The target is a bacterial DUF3224 family protein.

Target sequence: MQASGTFDITLTPQQDAQPWGRQRLEKVFHGPLDGVSQGEMLAVRTATKGSAGYVALEQVTATLDGRKGMFFLQHSGLMDKGTPTLTVNVVPDSGTGELQGLKGTMTINMEGGKHAYTFSYSLP

Starting nanobody, numbered sequentially along the chain: EVQLVESGGGLVQTGDSLRLSCAASGSDIGKYITAWFRQAPGKQRELVARVNHEGITKYADFAKVRFTISRDTAKQTVYLQMSSLRPEDTAVYYCAVLKYYLWYWGQGTQVTVSS

Predicted structure:
């Protein structure tokens, strides 16, 4: 199954005494995945311009192709001198309600300021 | 590489208005979320206002009535119009651009509101 759409995002820096940054992550998803999410992101930049790394967890509350529930996404991202590599996966067995047994991966396109997702998923 | 330079800060009195400017280079700000944040001593950096690539704005609750974010894409400049300033608005104000989940910051401009 594949679901594609757009999202709005808010990233809010948090006060931190650590050498890495923390941000509150909030999204509103539009399209076949229709709902909201909240999460946390940890990130570090290096002295090399365009080089950074981040991890995130976000909880999604949504309707996916007409099925209602919650699930978690785990992000792992690297930027290597401007070149991004990102994985976004459904946390195993995190689906609830009509999304029990959800598995999947999400790709995100943010080129040119776009905020688009493609969610490749399966249900039992 | 995006570069951001804030200007327009200074010392003002309670009730005054002030317009902050942010000159951007190295990237087209019209393609990204552009924002103003502020940070008072000992406090977290907090969102004041943002505008997305479609021109849709969002404001922190404290800013909704008194502050206006705008941009001039021809000049690659983002503005924050502040009115009815209060002592609690005293902070360093930062211009920022969001690219690939990372905020890129200017150096900041100090706004000090005397009582």
């Amino acid at each position: 199954m594949q679901a594609s759409g757009t999202f709005d995002i808010t990233l809010t820096p948090q006060q931190d005494a650590q050498p890495w940054g923390r941000q509150r992550l909030e999204k509103v998803f539009h399209g076949p995945l229709d709902g909201v999410s909240q999460g946390e992101m940890l990130a570090v930049r290096t002295a090399t311009k365009g080089s950074a790394g981040y991890v995130a967890l976000e909880q999604v509350t949504a309707t996916l192709d007409g099925r209602k529930g919650m699930f978690f996404l785990q992000h792992s991202g690297l930027m290597d001198k401007g070149t991004p590599t990102l994985t976004v996966n459904v946390v195993p067995d995190s689906g609830t309600g009509e999304l029990q047994g959800l598995k999947g991966t999400m790709t995100i396109n943010m080129e040119g300021g776009k905020h688009a997702y493609t969610f490749s998923y399966s249900l039992p | 590489e995006v570069q951001l330079v804030e200007s327009g800060g200074g010392l003002v009195q309670t009730g005054d208005s002030l317009r902050l400017s942010c000159a951007a280079s190295g990237s087209d700000i019209g393609k990204y979320i552009t924002a103003w944040f502020r940070q008072a001593p000992g406090k977290q950096r907090e969102l004041v206002a943002r505008v997305n690539h479609e021109g849709i704005t969002k404001y922190a609750d404290f800013a909704k009535v008194r502050f206006t974010i705008s941009r001039d894409t021809a000049k690659q400049t983002v503005y924050l119009q502040m009115s009815s300033l209060r002592p609690e608005d005293t902070a360093v104000y930062y211009c920022a651009v969001l690219k690939y989940y990372l905020w890129y910051w200017g150096q900041g401009t100090q706004v000090t509101v005397s009582s």

Nothing here was measured: both the structures and the effects on binding are computed predictions.

The first variant is Y32F/Y101A. In the starting binder, our initial reference, Tyr32 touches target Gly113, while Tyr101 in CDR3 nestles among target Ile9, Leu11, Met41, Tyr54, His75 and Met110 and hydrogen-bonds to Lys27 and Gln23. The model says the pair weakens the interface, and it finds no reliable pose. Losing the large ring is the likelier cause, though the mutations aren't separated.

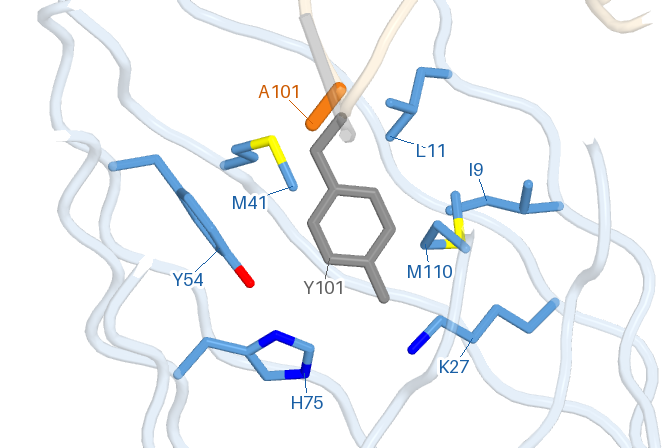
Y101A, with the old side chain gray, the new one orange, and target residues including Ile9, Leu11 and Tyr54 blue. Here and below, any dashes link polar atoms that lie close in one sampled model; the discussion ignores those that don't recur across predictions.

L98P replaces a CDR3 leucine that rests on target Leu11. The predicted effect on affinity is severely detrimental. No dependable pose emerges; proline may distort the base of the loop as well as remove a hydrophobic contact.

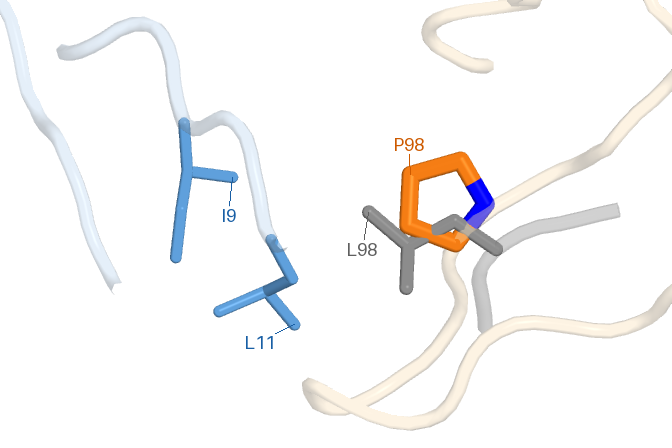
L98P beside target Ile9 and Leu11.

Y100R/Y101F changes the CDR3 tyrosine touching target Met79 and takes the hydroxyl off its neighbor in the hydrophobic pocket. Computationally, this variant binds more favorably than the reference, and it takes over that role. Arg100 reaches target Pro84 and Met110 as well as Met79. Phe101 gives up target Lys27 and His75 but gains Ile108 and His115. Broader packing plausibly helps, from either position.

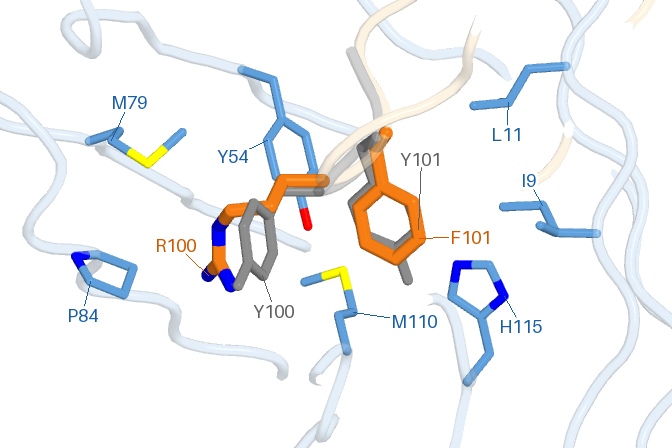
Y100R/Y101F with target Leu11, Tyr54, Met79, Pro84 and Met110.

R50K alters a CDR2 arginine that only grazes target Ile9. It yields a binder predicted to grip more firmly, which becomes the reference. Lys50 hydrogen-bonds to target Thr10, and binder Leu102 picks up contact with target Arg45. Since the charge is unchanged, fit probably explains the gain.

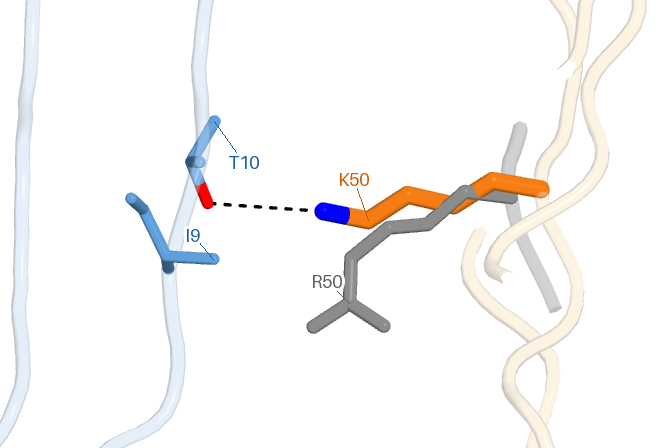
R50K near target Ile9 and Thr10.

Next is I29L/K31N/K50Q/Y104D. In CDR1, Ile29 has no lasting target contact and Lys31 makes a backbone hydrogen bond with target Gly113; Lys50 bonds to target Thr10, and Tyr104 in CDR3 lies against target Arg45. The model says the set strengthens the interface, so all four carry forward.

Leu29 still has no steady partner, Asn31 keeps the backbone bond and touches target Gly112, Gln50 bonds to the backbone of target Ile9, and Asp104 forms a salt bridge with target Arg45. Binder Lys58 also engages target Thr10 and Glu26. The added polar pairings are a reasonable explanation, but no single mutation can claim the credit.

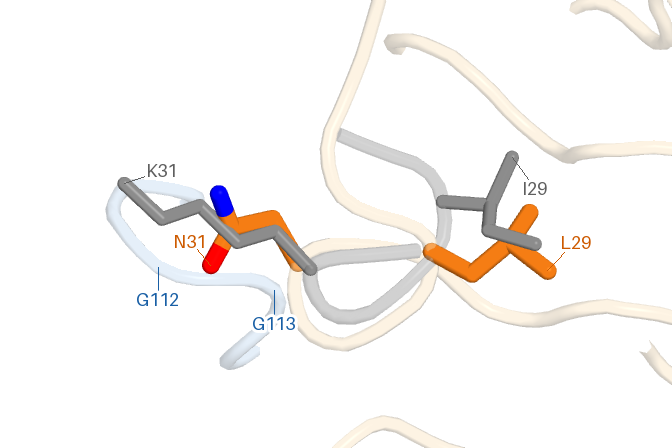
I29L/K31N with target Gly112 and Gly113.

G30S/F101M changes a CDR1 glycine that skims target Gly112, along with the pocket phenylalanine. The expected effect on affinity is strongly detrimental. Ser30 makes no stable contact, while Met101 keeps most of the ring's partners but loses target Met110. A flexible chain may fill the pocket less well, although the serine could contribute.

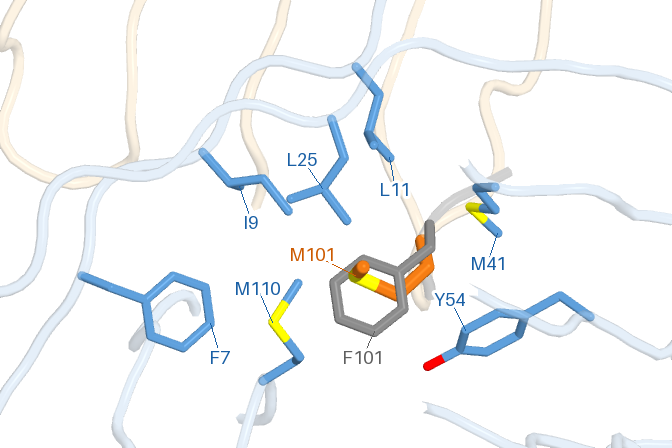
F101M among target Ile9, Leu11, Met41, Tyr54 and Met110.

Q50R restores arginine where glutamine bonds to the backbone of target Ile9. Computationally, it binds less favorably than the reference. Arg50 loses that bond and merely brushes target Asp8. Both lysine and glutamine find a hydrogen bond on this strand, which the bulkier arginine apparently cannot.

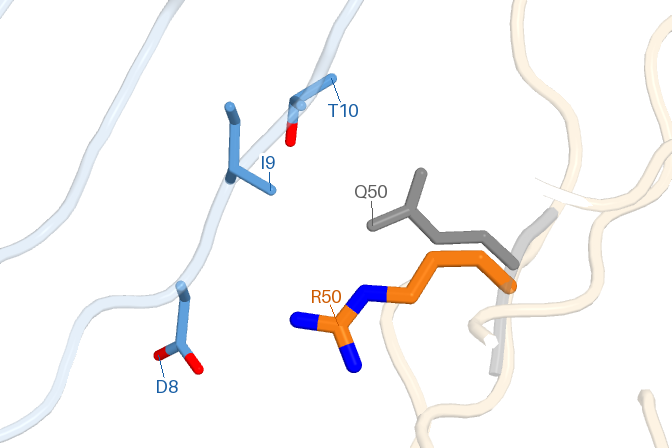
Q50R alongside target Asp8, Ile9 and Thr10.

L98D/F101R/L102T/W103Y rewrites much of CDR3. Leu98 contacts target Leu11, Phe101 the pocket, and Leu102 target Arg45; Trp103 lies on target Pro13 and hydrogen-bonds to Leu11, Gln23 and Arg45. The resulting binder is predicted to grip far less firmly. It can't be placed with confidence, probably because charges now face a greasy surface.

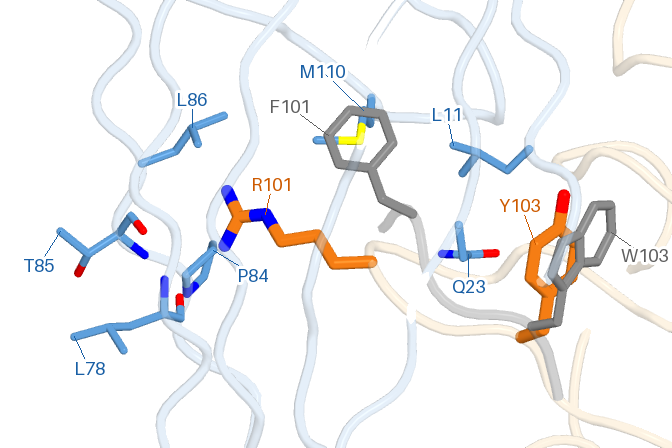
F101R/W103Y, overlaid on the reference pose, with target Leu11, Gln23, Pro84 and Met110.

R100W/W103R swaps the arginine on target Met79, Pro84 and Met110 with the tryptophan on target Pro13. The model says the interface stays about as strong, so the reference stands. Trp100 spreads onto target Tyr54, Gly77, Leu78 and Leu86. Arg103 keeps the bonds to target Leu11 and Arg45 but loses Pro13 and Gln23, and binder Asn31 loses its contacts. Gains and losses may cancel.

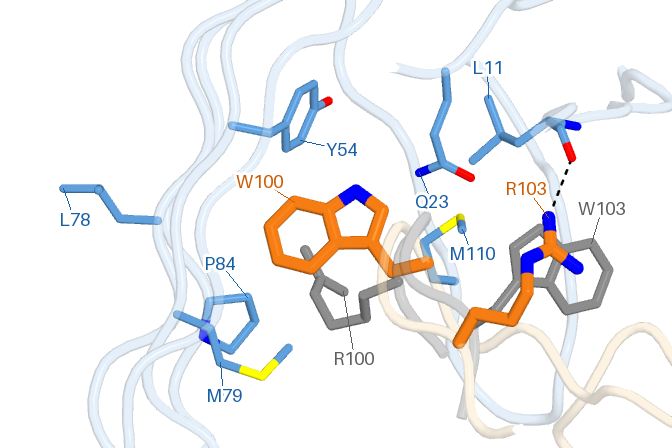
R100W/W103R with target Leu11, Gln23, Tyr54, Met79 and Pro84.

N31Y replaces the asparagine against target Gly112 and Gly113. The predicted effect on affinity is detrimental. Tyr31 still touches Gly112, but the backbone bond to Gly113 is gone, perhaps because the ring keeps the two loops from sitting close.

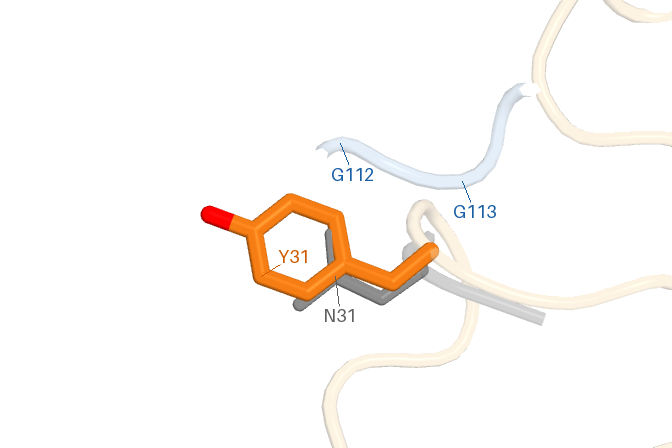
N31Y next to target Gly112 and Gly113.

L98T puts threonine in place of the leucine on target Leu11. Computationally, this binds much less favorably than the reference. Thr98 hardly reaches Leu11, and binder Glu1 and Asn31 lose their target contacts too. Together with the proline result, this suggests that leucine's nonpolar reach helps seat the whole binder.

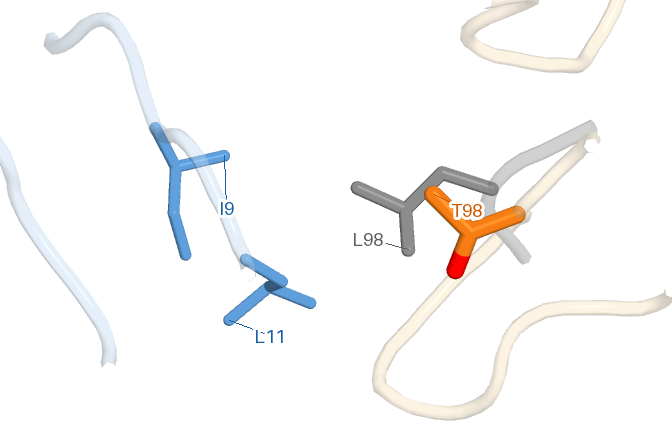
L98T near target Ile9 and Leu11.

F101L exchanges the ring lying among target Ile9, Leu11, Met41, Tyr54 and Met110 for a smaller hydrophobe. It yields a binder expected to hold less firmly. Leu101 no longer reaches target Ile9, so hydrophobicity alone seems insufficient without the ring's size and shape.

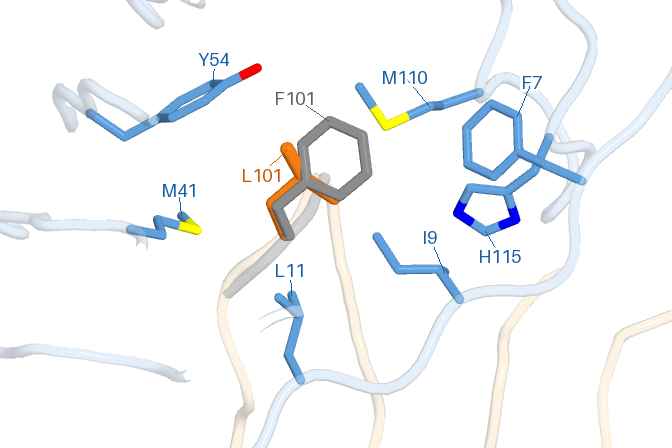
F101L among target Ile9, Leu11, Met41, Tyr54 and Met110.

Q50L/K58Y/L98V/F101E alters the CDR2 residues bonding to target Ile9, Thr10 and Glu26, plus the leucine on target Leu11 and the pocket ring. The model says this greatly weakens the interface, and offers no trustworthy pose. Burying glutamate and removing polar partners could both hurt.

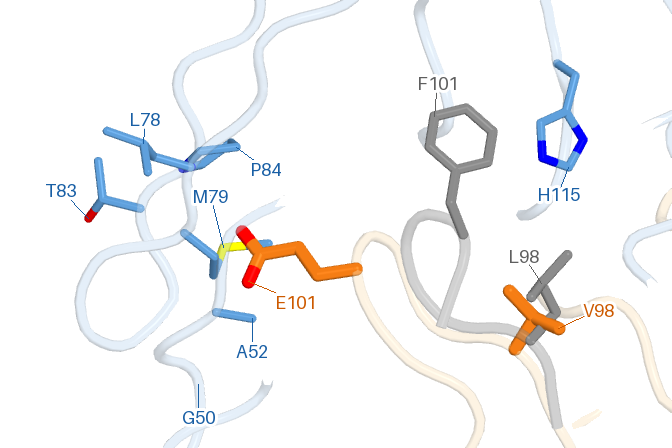
L98V/F101E, overlaid on the reference pose, with target Ala52, Met79, Pro84 and His115.

F101Y returns the hydroxyl to the ring in the target's pocket. Essentially no effect on affinity is expected, and the reference keeps phenylalanine. Tyr101 makes the same contacts, so the ring appears to be what counts. That hints that Y100R drove the earlier gain, although the background differs.

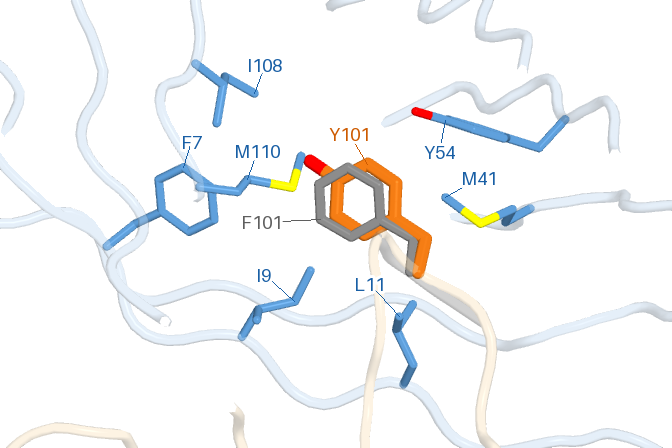
F101Y with target Ile9, Leu11, Met41, Tyr54 and Met110.

W103D replaces the tryptophan engaging target Leu11, Pro13, Gln23 and Arg45. Computationally, the variant binds far less favorably than the reference. There is no reliable pose to inspect. Since arginine is tolerated here alongside R100W, the trouble may be aspartate's shortness or negative charge.

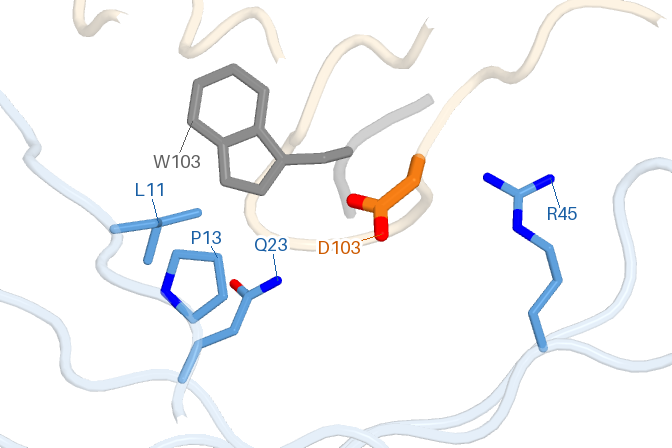
W103D with target Leu11, Pro13, Gln23 and Arg45.

F101R, on its own, substitutes arginine for the ring in the hydrophobic pocket. It yields a binder predicted to grip much more loosely. The model can't settle on a pose, consistent with the cost of burying a charge among nonpolar side chains.

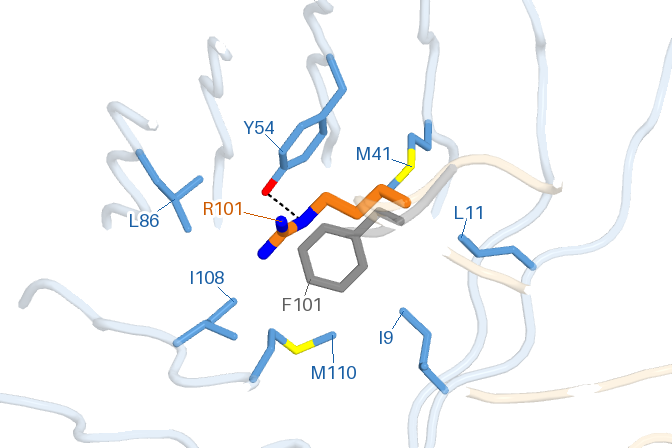
F101R among target Ile9, Leu11, Met41, Tyr54 and Met110.

G30A adds a methyl to the glycine skimming target Gly112. The model says this leaves the interface intact, and the reference is unchanged. Ala30 is just as marginal a contact, so there is probably little for the methyl to gain or disturb.

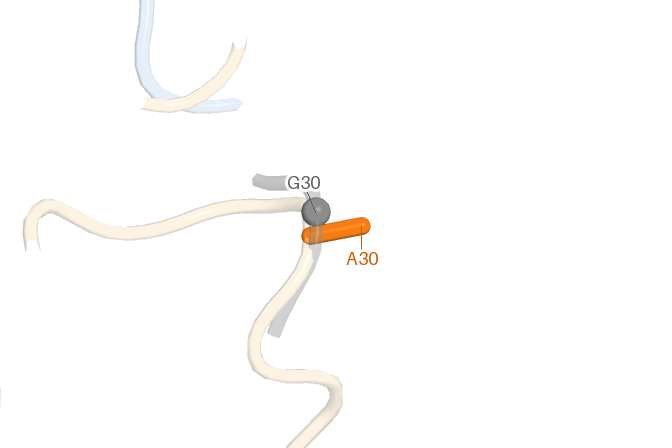
G30A, with no target residue close enough to draw.

N31K/R100Y/F101E/W103L changes the residues facing target Gly113, the Met79 patch, the pocket and Pro13, respectively. The predicted effect on affinity is heavily detrimental. Lys31 keeps the backbone bond and Tyr100 keeps arginine's partners. Glu101, however, retains only target Tyr54 and Met110, and Leu103 loses target Pro13 and the bonds to Leu11 and Gln23. These last two mutations are the likeliest culprits.

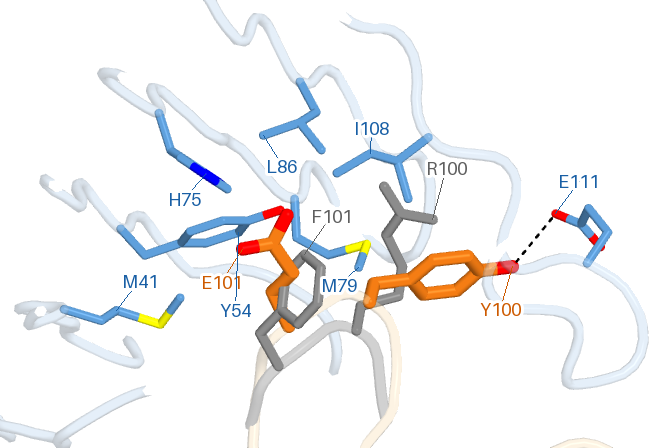
R100Y/F101E with target Met41, Tyr54, His75 and Met79.

The best design overall carries I29L/K31N/R50Q/Y100R/Y101F/Y104D. It is predicted to bind far better than the starting nanobody, with moderate confidence in the modelled interface.

Final sequence: EVQLVESGGGLVQTGDSLRLSCAASGSDLGNYITAWFRQAPGKQRELVAQVNHEGITKYADFAKVRFTISRDTAKQTVYLQMSSLRPEDTAVYYCAVLKRFLWDWGQGTQVTVSS

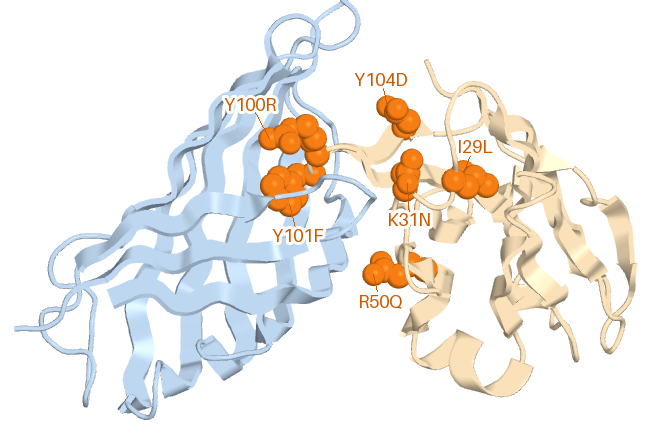
The final complex, with the target pale blue, the binder pale orange and side chains that differ from the start as orange spheres.

For this target, the predictions favor an interface carried by CDR3. Binder position 101 wants phenylalanine or tyrosine in the pocket lined by target Ile9, Leu11, Met41, Tyr54 and Met110. Position 98 wants leucine against target Leu11. Tryptophan suits 103, and a large side chain at 100 covers the target's Met79 patch; Arg100 with Trp103 and the swapped pair fare about equally.

Around that core, the predictions favor polar partners: glutamine or lysine over arginine at binder position 50, and a residue at 31 that preserves the backbone bond to target Gly113. The salt bridges from binder Asp104 to target Arg45 and binder Lys58 to target Glu26 look useful, though neither is tested alone. The things to avoid are charged or non-aromatic residues at 101, proline or a short polar residue at 98, aspartate at 103, and tyrosine at 31.